Client: A leucine on one helix of my target, a winged helix-turn-helix transcriptional regulator from the Bacteroidota/Chlorobiota group, lies beneath my antibody Fv's light chain.

The target is: MRIFAKTDVEMDNVELNAKKLEQLASRLKAIAHPVRIAIIEMLSNDSRLSVTEIYQLLDIEQAAASHHLNIMKNKGILESRREGKKIFYSLQNESLSEIIQCVNKCKD

The starting Fv is: VH: EVQLVQSGAEVKKPGSSVKVSCKASGYTFTDHDMNWVRQAPGQGLEWMGEIDPEDGETFYAQKFQGRVTITADKSTSTAYMELSSLRSEDTAVYYCARNGYYKRKGGEFDYWGQGTTVTVSS VL: DIQMTQSPSSLSASVGDRVTITCRISENISYNLAWYQQKPGKAPKLLIYAVKLLADGVPSRFSGSGSGTDFTLTISSLQPEDFATYYCQHGNKHTATFGQGTKLEIK

The two are predicted to dock like this:
Amino acid sequence: MRIFAKTDVEMDNVELNAKKLEQLASRLKAIAHPVRIAIIEMLSNDSRLSVTEIYQLLDIEQAAASHHLNIMKNKGILESRREGKKIFYSLQNESLSEIIQCVNKCKD
Amino acid sequence: EVQLVQSGAEVKKPGSSVKVSCKASGYTFTDHDMNWVRQAPGQGLEWMGEIDPEDGETFYAQKFQGRVTITADKSTSTAYMELSSLRSEDTAVYYCARNGYYKRKGGEFDYWGQGTTVTVSS
Amino acid sequence: DIQMTQSPSSLSASVGDRVTITCRISENISYNLAWYQQKPGKAPKLLIYAVKLLADGVPSRFSGSGSGTDFTLTISSLQPEDFATYYCQHGNKHTATFGQGTKLEIK
């Protein structure tokens, strides 16, 4: 019989909190890229942009834009929706956009 | 073809209300927010507010808060703007304008109604 | 509460001229800025959205640029049909503010 039954519950709570922090760190790491920050800013305020609009605004190749968008979608930062022949991207929620806007208000 | 057709010109007395309609066709009415913008004679464009026709959620410019009511009727694909307690400075052309693309926010208005002239005079 | 200032408020130019119109906003936003053309007695027409993307059917002589708080509409070679009033617009999910307009007249 394990003598840490109460400790196991506290360790489970600590493990759960640690998993939350690791997930947060993973998402922050995924957005720590100039292109991905620019994508989040472009999609702020419930904006939606097609893949074509995104790579044109960033002045990058389509494959590069698709690469970033796929990573951000797989990390739960973005979502996509088909509308006719176009696929539009939007933020899963505004939380990261709000953080970036706060950082931008500090200016240099 | 997307079209926004507005109701006809109105002449109103100070203190009264006006209700302008905007009938949409050529697209799924509930897929795009509808905006109201006015323009006083010789003046610039002034945004009044918007509505999401799907759920009726509205946002109003602070200047018009309390006097403007924007509504939408899904069954007729028609948006309405009502402005109360009219004053002479409310004399303007009133436009409806649609946000581009499905649920896109933040203000590229790709289609506009023809405008409705509202004249407020005693 | 975004303040928007267009410059100049009016200008005169000749067919074939290159024209620039600027829009300054009080708060830094990313790419949510549009330009409209309005002729007398007509509704505004969308020219540019998202700072630099051309709306459908707009001639390539129109272009948009800018970042931060300063934005520019350029007409590379003015045509007779381009004499109009031009407005910039900045908005987010709850607001849409217009500049005061720039009237472009024939010289």
């Amino acid at each position: 019989m394990r003598i840490f039954a109460k400790t196991d519950v506290e360790m489970d709570n600590v493990e759960l909190n640690a998993k939350k922090l690791e997930q947060l760190a993973s998402r922050l790491k995924a957005i720590a890229h100039p292109v991905r920050i620019a994508i989040i800013e472009m999609l702020s305020n419930d904006s939606r942009l097609s893949v074509t609009e995104i790579y044109q605004l960033l002045d990058i190749e389509q494959a590069a834009a698709s690469h970033h968008l796929n990573i951000m979608k797989n990390k739960g930062i973005l979502e996509s929706r088909r509308e006719g022949k176009k696929i539009f991207y939007s933020l899963q929620n505004e939380s990261l956009s709000e953080i970036i806007q706060c950082v931008n208000k500090c200016k240099d | 073809e997307v079209q926004l057709v507005q109701s006809g010109a109105e002449v109103k007395k100070p203190g009264s209300s006006v209700k302008v309609s905007c009938k949409a066709s050529g697209y799924t009415f509930t897929d795009h927010d509808m905006n109201w913008v006015r323009q006083a004679p010789g003046q610039g464009l002034e945004w009044m507010g918007e509505i999401d026709p799907e759920d009726g959620e509205t946002f109003y410019a602070q200047k018009f808060q309390g006097r403007v009511t924007i509504t939408a009727d899904k069954s007729t694909s028609t948006a309405y703007m009502e402005l109360s307690s009219l004053r002479s400075e409310d004399t303007a052309v009133y436009y409806c304008a649609r946000n581009g693309y499905y649920k896109r926010k933040g203000g590229e208005f790709d289609y506009w109604g023809q405008g409705t002239t509202v004249t407020v005079s005693s | 509460d975004i303040q928007m200032t267009q410059s100049p408020s009016s200008l005169s130019a000749s067919v074939g001229d290159r024209v620039t119109i600027t829009c300054r906003i009080s708060e830094n936003i990313s790419y949510n800025l549009a330009w409209y053309q309005q002729k007398p007695g007509k509704a505004p027409k969308l020219l540019i959205y998202a700072v630099k993307l051309l709306a459908d059917g707009v001639p390539s002589r129109f272009s948009g640029s800018g970042s931060g708080t300063d934005f520019t509409l350029t007409i590379s070679s003015l045509q007779p049909e381009d004499f109009a009033t031009y407005y910039c617009q900045h908005g987010n999910k709850h607001t849409a503010t217009f500049g005061q307009g720039t009237k472009l007249e024939i010289k």

Consultant: That is L57, covered by CDR-L2. Every structure and outcome here reflects a computer prediction, not a laboratory measurement. Numbering is sequential along each chain; H: and L: mark the binder's heavy and light chains, and target residues have no prefix.

Client: Does H:R104G, in CDR-H3, make the association less stable?

Consultant: Yes, predicted stability drops. The arginine only grazes D46 and R48, yet with glycine no reliable pose emerges. Added loop flexibility may be responsible.

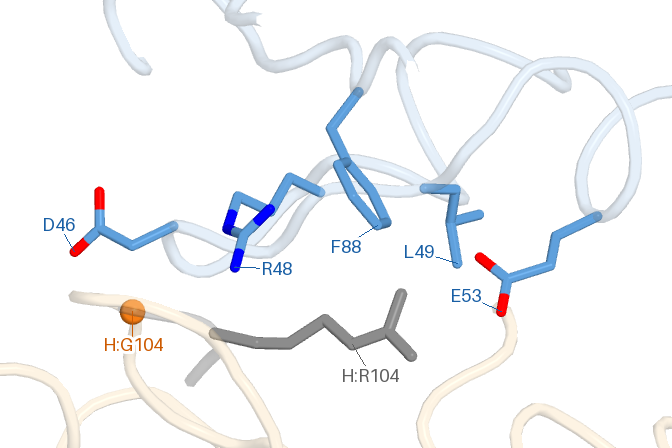
H:R104G, with the old side chain gray, the new residue orange, and target residues including D46 and R48 blue. Dashes in these pictures mark polar contacts in a single prediction; the text counts only contacts that most of the models share.

Client: Is H:Y101W with L:Y49K better, worse or the same?

Consultant: Worse, as modelled. In the parent sequence, H:Y101 rests against F88, and the framework residue L:Y49 hydrogen-bonds to E53. The candidate cannot be placed with confidence, and either mutation could be the cause.

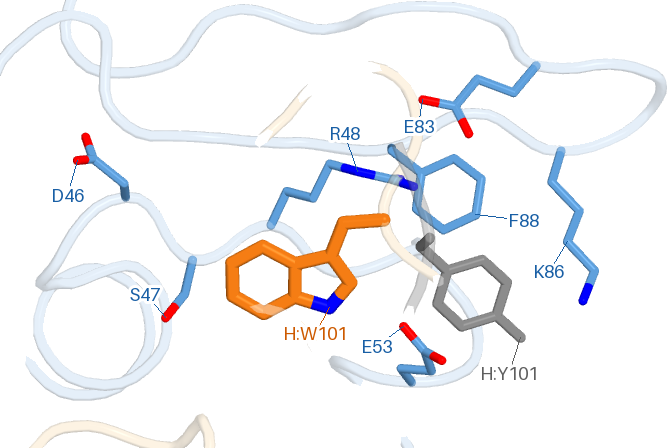
H:Y101W near R48, E83 and F88.

Client: Does H:R104F improve recognition?

Consultant: No, predicted recognition worsens. The light contact with D46 and R48 gives way to an uncertain pose, suggesting that bulk alone cannot replace arginine beside this charged loop.

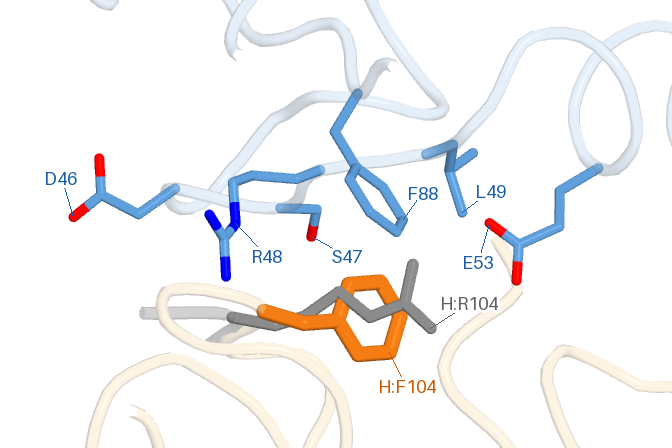
H:R104F near D46, S47 and R48.

Client: Does H:Y102H damage the interface?

Consultant: No, it is predicted to benefit binding, and this becomes the parent sequence. The tyrosine lies against E83, whereas histidine sits on L49 and pairs backbone to backbone with R48. Hydrogen bonds also form from H:Y101's backbone to R48 and from L:Y31 to M42's backbone, so the gain may come from reseating the loop.

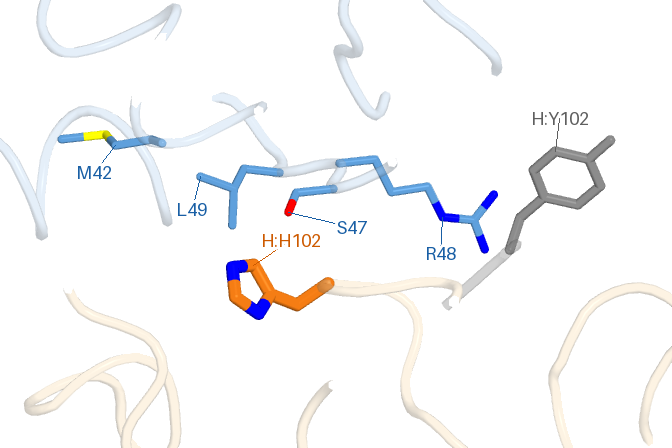
H:Y102H near R48 and L49, with the old binder laid onto the new pose.

Client: With L:L53I and L:D56W in CDR-L2, does the binder hold on any differently?

Consultant: Yes, it loses much of its predicted hold. L:L53 nestles among E53, Q56 and L57, while L:D56 hardly reaches K86. No dependable pose remains. Isoleucine's earlier branching may fit the helix poorly, though the bulky tryptophan could also be responsible.

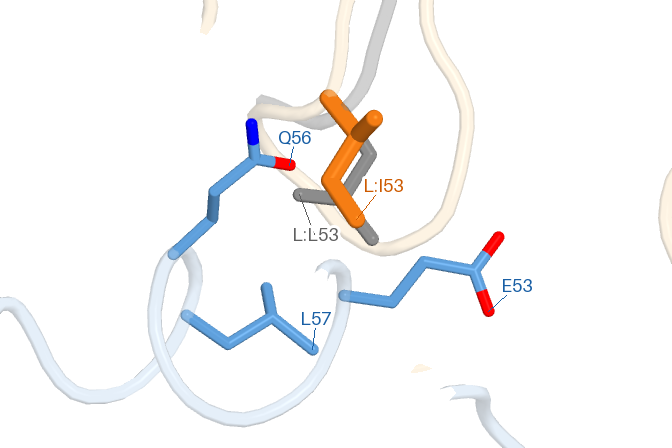
L:L53I near E53, Q56 and L57.

Client: Would L:S30H, in CDR-L1, be worth keeping?

Consultant: Not especially; computed binding barely changes. Neither serine nor histidine makes lasting contact with the target, and the parent sequence keeps serine.

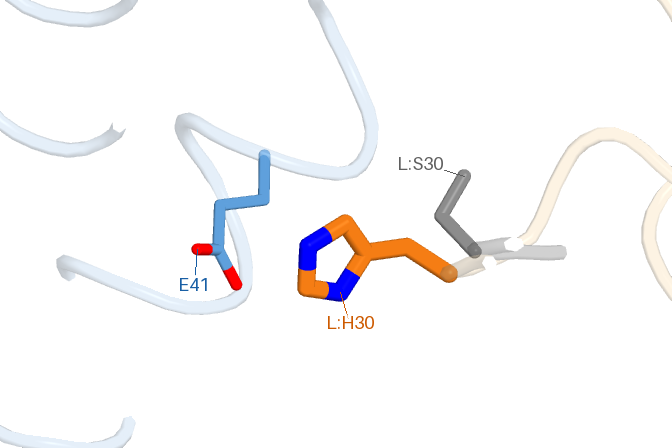
L:S30H shown with E41.

Client: Do L:Y31S and L:Y49N destabilize the association?

Consultant: Yes, it is predicted to be far less stable. L:Y31 lies on M42 and bonds to its backbone, while L:Y49 both touches and bonds to E53. The shorter replacements probably cannot span those gaps, but their effects are entangled and the pose is unresolved.

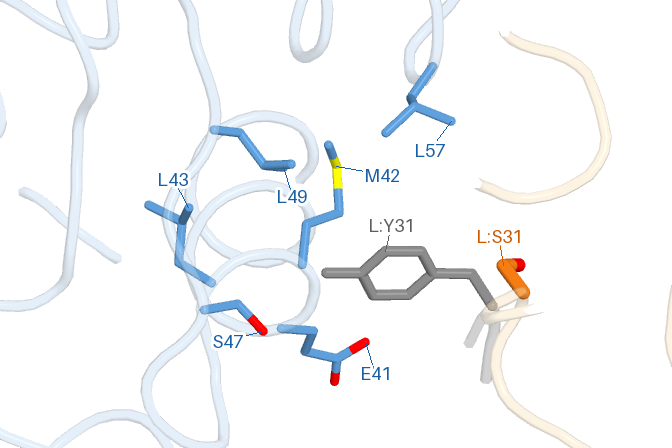
L:Y31S near E41, M42 and L57.

Client: How does H:R104F with L:Y49L compare with the parent sequence?

Consultant: Far worse in the prediction, with no trustworthy pose. H:R104 only brushes D46 here, and leucine lacks the hydroxyl that L:Y49 offers E53. Since H:R104F alone already hurts the starting design, leucine's share is unclear.

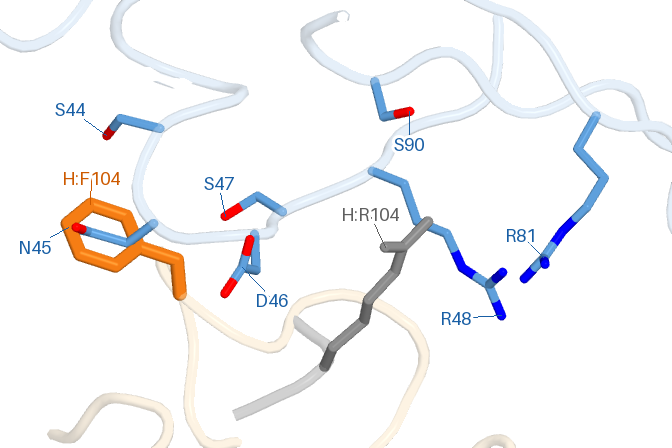
H:R104F near D46 and R48, with the candidate laid onto the earlier design's pose.

Client: Do H:Y101N and H:H102K improve recognition?

Consultant: No, modelled recognition worsens sharply. In the parent sequence both backbones bond to R48, with H:Y101 against E83 and F88 and H:H102 against L49. The candidate finds no convincing placement, perhaps because losing both rings unsettles the loop.

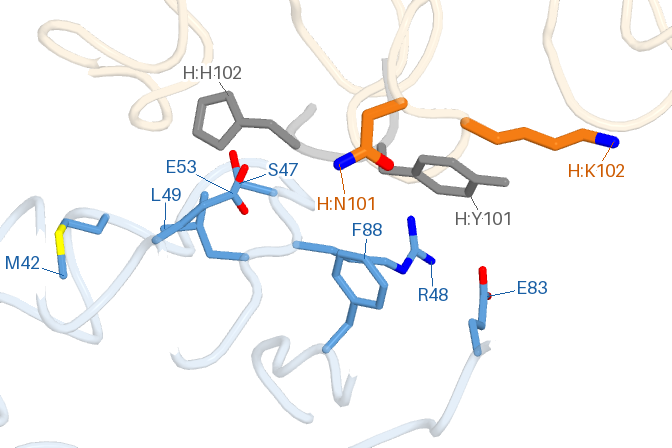
H:Y101N and H:H102K near R48, L49, E83 and F88.

Client: Would H:K103S with L:N92Y harm the interface?

Consultant: No, binding is expected to benefit, and both join the parent sequence. Serine gives up lysine's hydrogen bonds to S47 and the S44 backbone, and L:Y31 loses its bond to M42. In exchange, L:Y92 in CDR-L3 just reaches N45 and Q101, where asparagine has no steady partner. L:K93's backbone also bonds to N45, and H:R104 leans on R48. This trade does not clearly explain the gain.

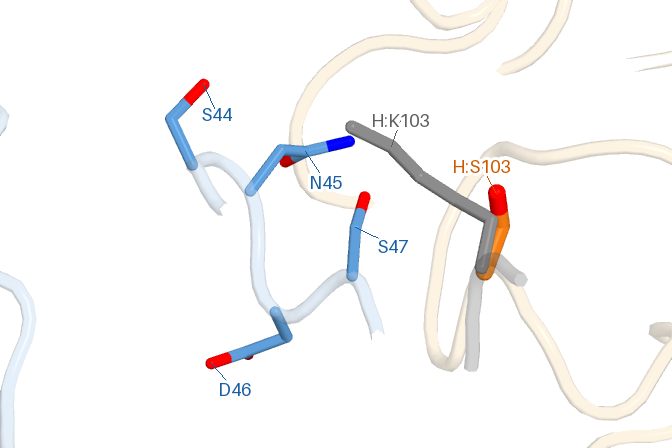
H:K103S near S44, N45 and S47.

Client: If we swap in L:Y31H, does the grip change?

Consultant: Yes, the modelled grip weakens. Tyrosine covers E41 and M42, while the smaller histidine reaches only M42. H:D31 also ends up near the similarly charged E83, which may add repulsion.

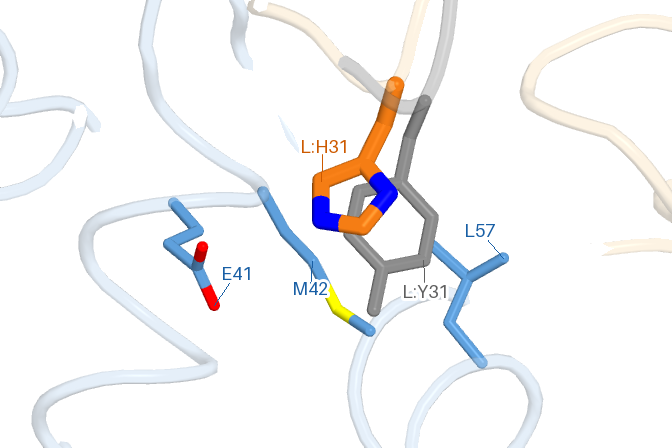
L:Y31H near E41, M42 and L57.

Client: Are H:Y101F and H:H102E worth adopting?

Consultant: No, predicted binding declines, and the pose changes. Phenylalanine lies against E83, K86 and F88 but lacks the hydroxyl that bonds to E83. Both positions lose their backbone bonds to R48, and H:E102's backbone turns to E83. Leaving R48 plausibly accounts for the cost.

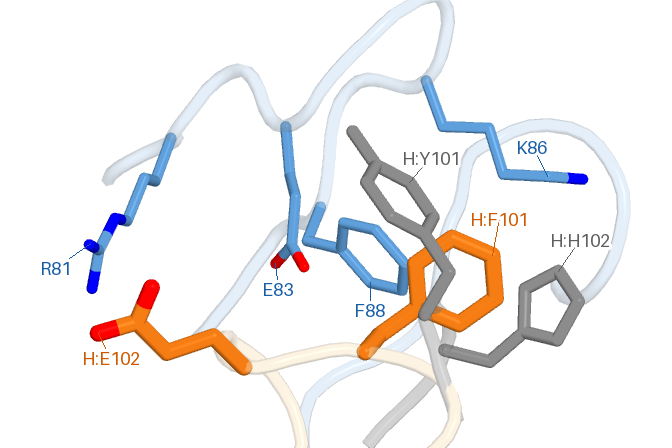
H:Y101F and H:H102E near E83, K86 and F88, with the old binder laid onto the new pose.

Client: Does H:R104E with L:A50Y make the complex less stable?

Consultant: Yes, far less stable, by prediction. Glutamate abandons arginine's contact with R48 and merely skims D46. L:Y50 keeps alanine's contact with L57, adds L49, and bonds to S47 and the M42 backbone. H:K105 gains a salt bridge to D46, and N45 trades its bond with L:K93 for one with H:S103. These contacts do not explain so large a loss, though tyrosine might crowd alanine's space.

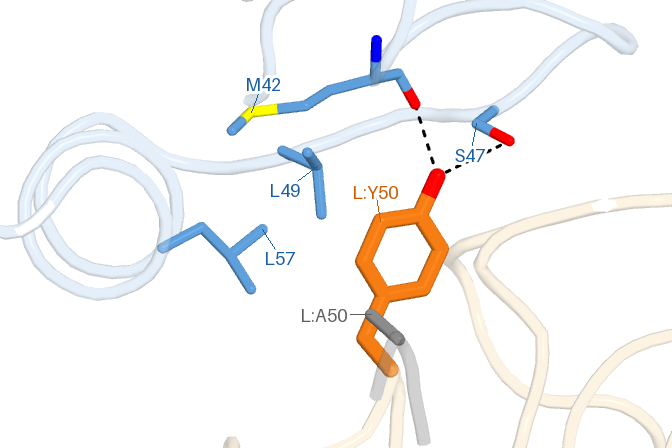
L:A50Y near M42, S47, L49 and L57.

Client: Is H:R104Q better, worse or the same?

Consultant: About the same, as computed, so the parent sequence stands. Glutamine removes a positive charge beside R48 but only grazes that residue and D46. H:S103 gains contact with N45 and S47, and H:K105 with N45. Given the glycine and phenylalanine results, a long polar side chain may be what suits this position.

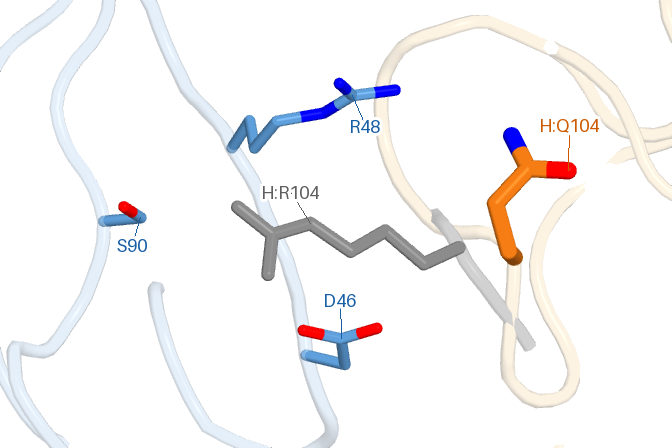
H:R104Q near D46, R48 and S90.

Client: Does H:Y101Q with L:N32F give better recognition?

Consultant: Yes, predicted recognition improves, and both are carried forward. Glutamine leaves E83 and F88, keeps the backbone bond to R48 and adds one from its side chain, a natural acceptor for arginine. L:F32 exchanges asparagine's bond to S47 for packing against N45. H:H102 now bonds to M42's backbone and H:S103 to N45, while H:R104 stops leaning on R48. Neither mutation can take sole credit.

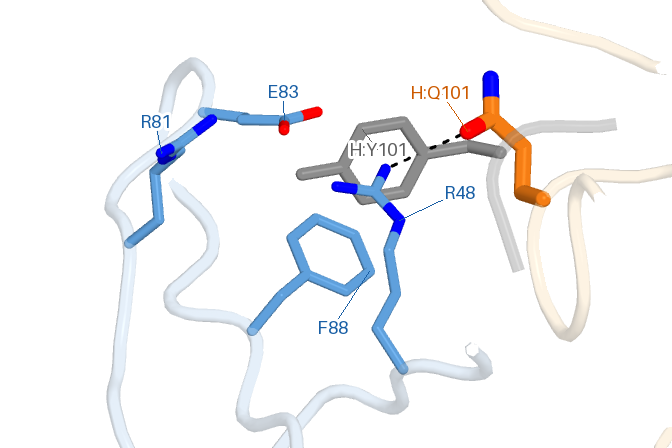
H:Y101Q near R48, E83 and F88.

Client: Do H:S103N and L:L53F damage the interface?

Consultant: Yes, binding is expected to suffer badly. Asparagine keeps the bond to N45's backbone and bonds to S47 in place of N45's side chain. Phenylalanine touches the same helix residues as leucine, but L:A50 comes off L57, and L:K52 loses its bond to L57's backbone while meeting Q56. H:H102 also releases M42. The larger ring may prop CDR-L2 away, although its effect is not isolated.

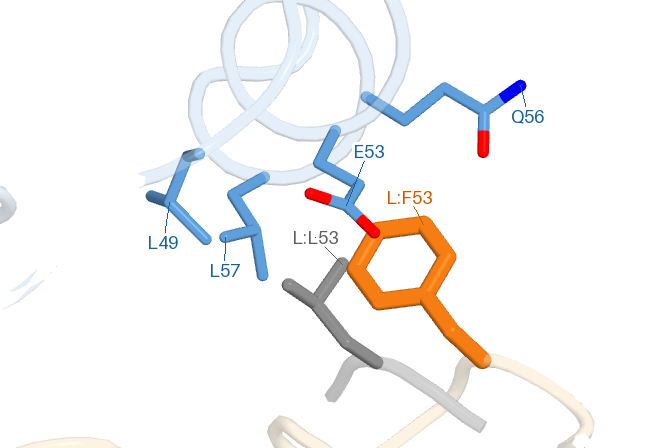
L:L53F near E53, Q56 and L57.

Client: With H:H102Y, does the binder hold on differently?

Consultant: Yes, it holds on better in the prediction, making this the parent sequence. Tyrosine preserves histidine's contacts with M42, R48 and L49 and also covers S47. H:S103 shifts its hydrogen bonding from N45 to S47, and H:G106's backbone picks up N45. This reverses an earlier favorable mutation, so the preferred ring probably depends on how its neighbors seat the loop.

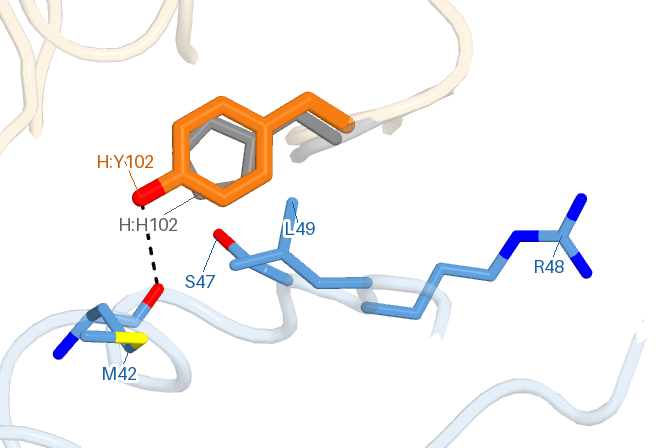
H:H102Y near M42, S47, R48 and L49.

Client: Which design is best overall?

Consultant: That candidate, which is predicted to bind far better than the start, with a confidently modelled interface. It carries H:Y101Q, H:K103S, L:N32F and L:N92Y.

Its sequence is: VH: EVQLVQSGAEVKKPGSSVKVSCKASGYTFTDHDMNWVRQAPGQGLEWMGEIDPEDGETFYAQKFQGRVTITADKSTSTAYMELSSLRSEDTAVYYCARNGQYSRKGGEFDYWGQGTTVTVSS VL: DIQMTQSPSSLSASVGDRVTITCRISENISYFLAWYQQKPGKAPKLLIYAVKLLADGVPSRFSGSGSGTDFTLTISSLQPEDFATYYCQHGYKHTATFGQGTKLEIK

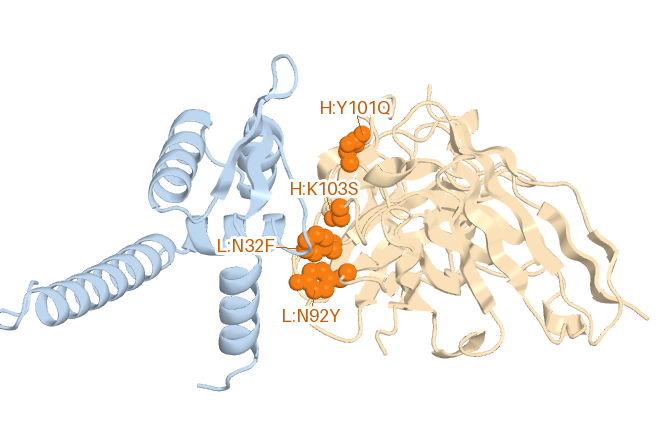
The final complex, with the target pale blue, the binder pale orange and side chains that differ from the start as orange spheres.

Client: What does this target want from a binder?

Consultant: Along the loop from N45 to L49, the predictions favor hydrogen bonds flanked by aromatic rings. H:Q101 engages R48, H:Y102 pairs with R48's backbone while covering S47 and L49, and the small H:S103 bonds to S47. L:F32 and L:Y92 lie against N45, though each arrives alongside another mutation.

On the helices, they favor tyrosines at L:Y31, over E41 and M42, and L:Y49, against E53. Around L57 they favor the compact L:A50 and aliphatic L:L53, with L:K52 bonding to the target backbone.

They disfavor shrinking L:Y31 or replacing H:R104 with glycine or phenylalanine. Paired mutations also caution against large rings in CDR-L2, replacing L:Y49 and putting a charge in place of H:Y102. Extra contacts alone do not ensure better predicted binding, and a discarded residue can deserve another try once its neighbors change.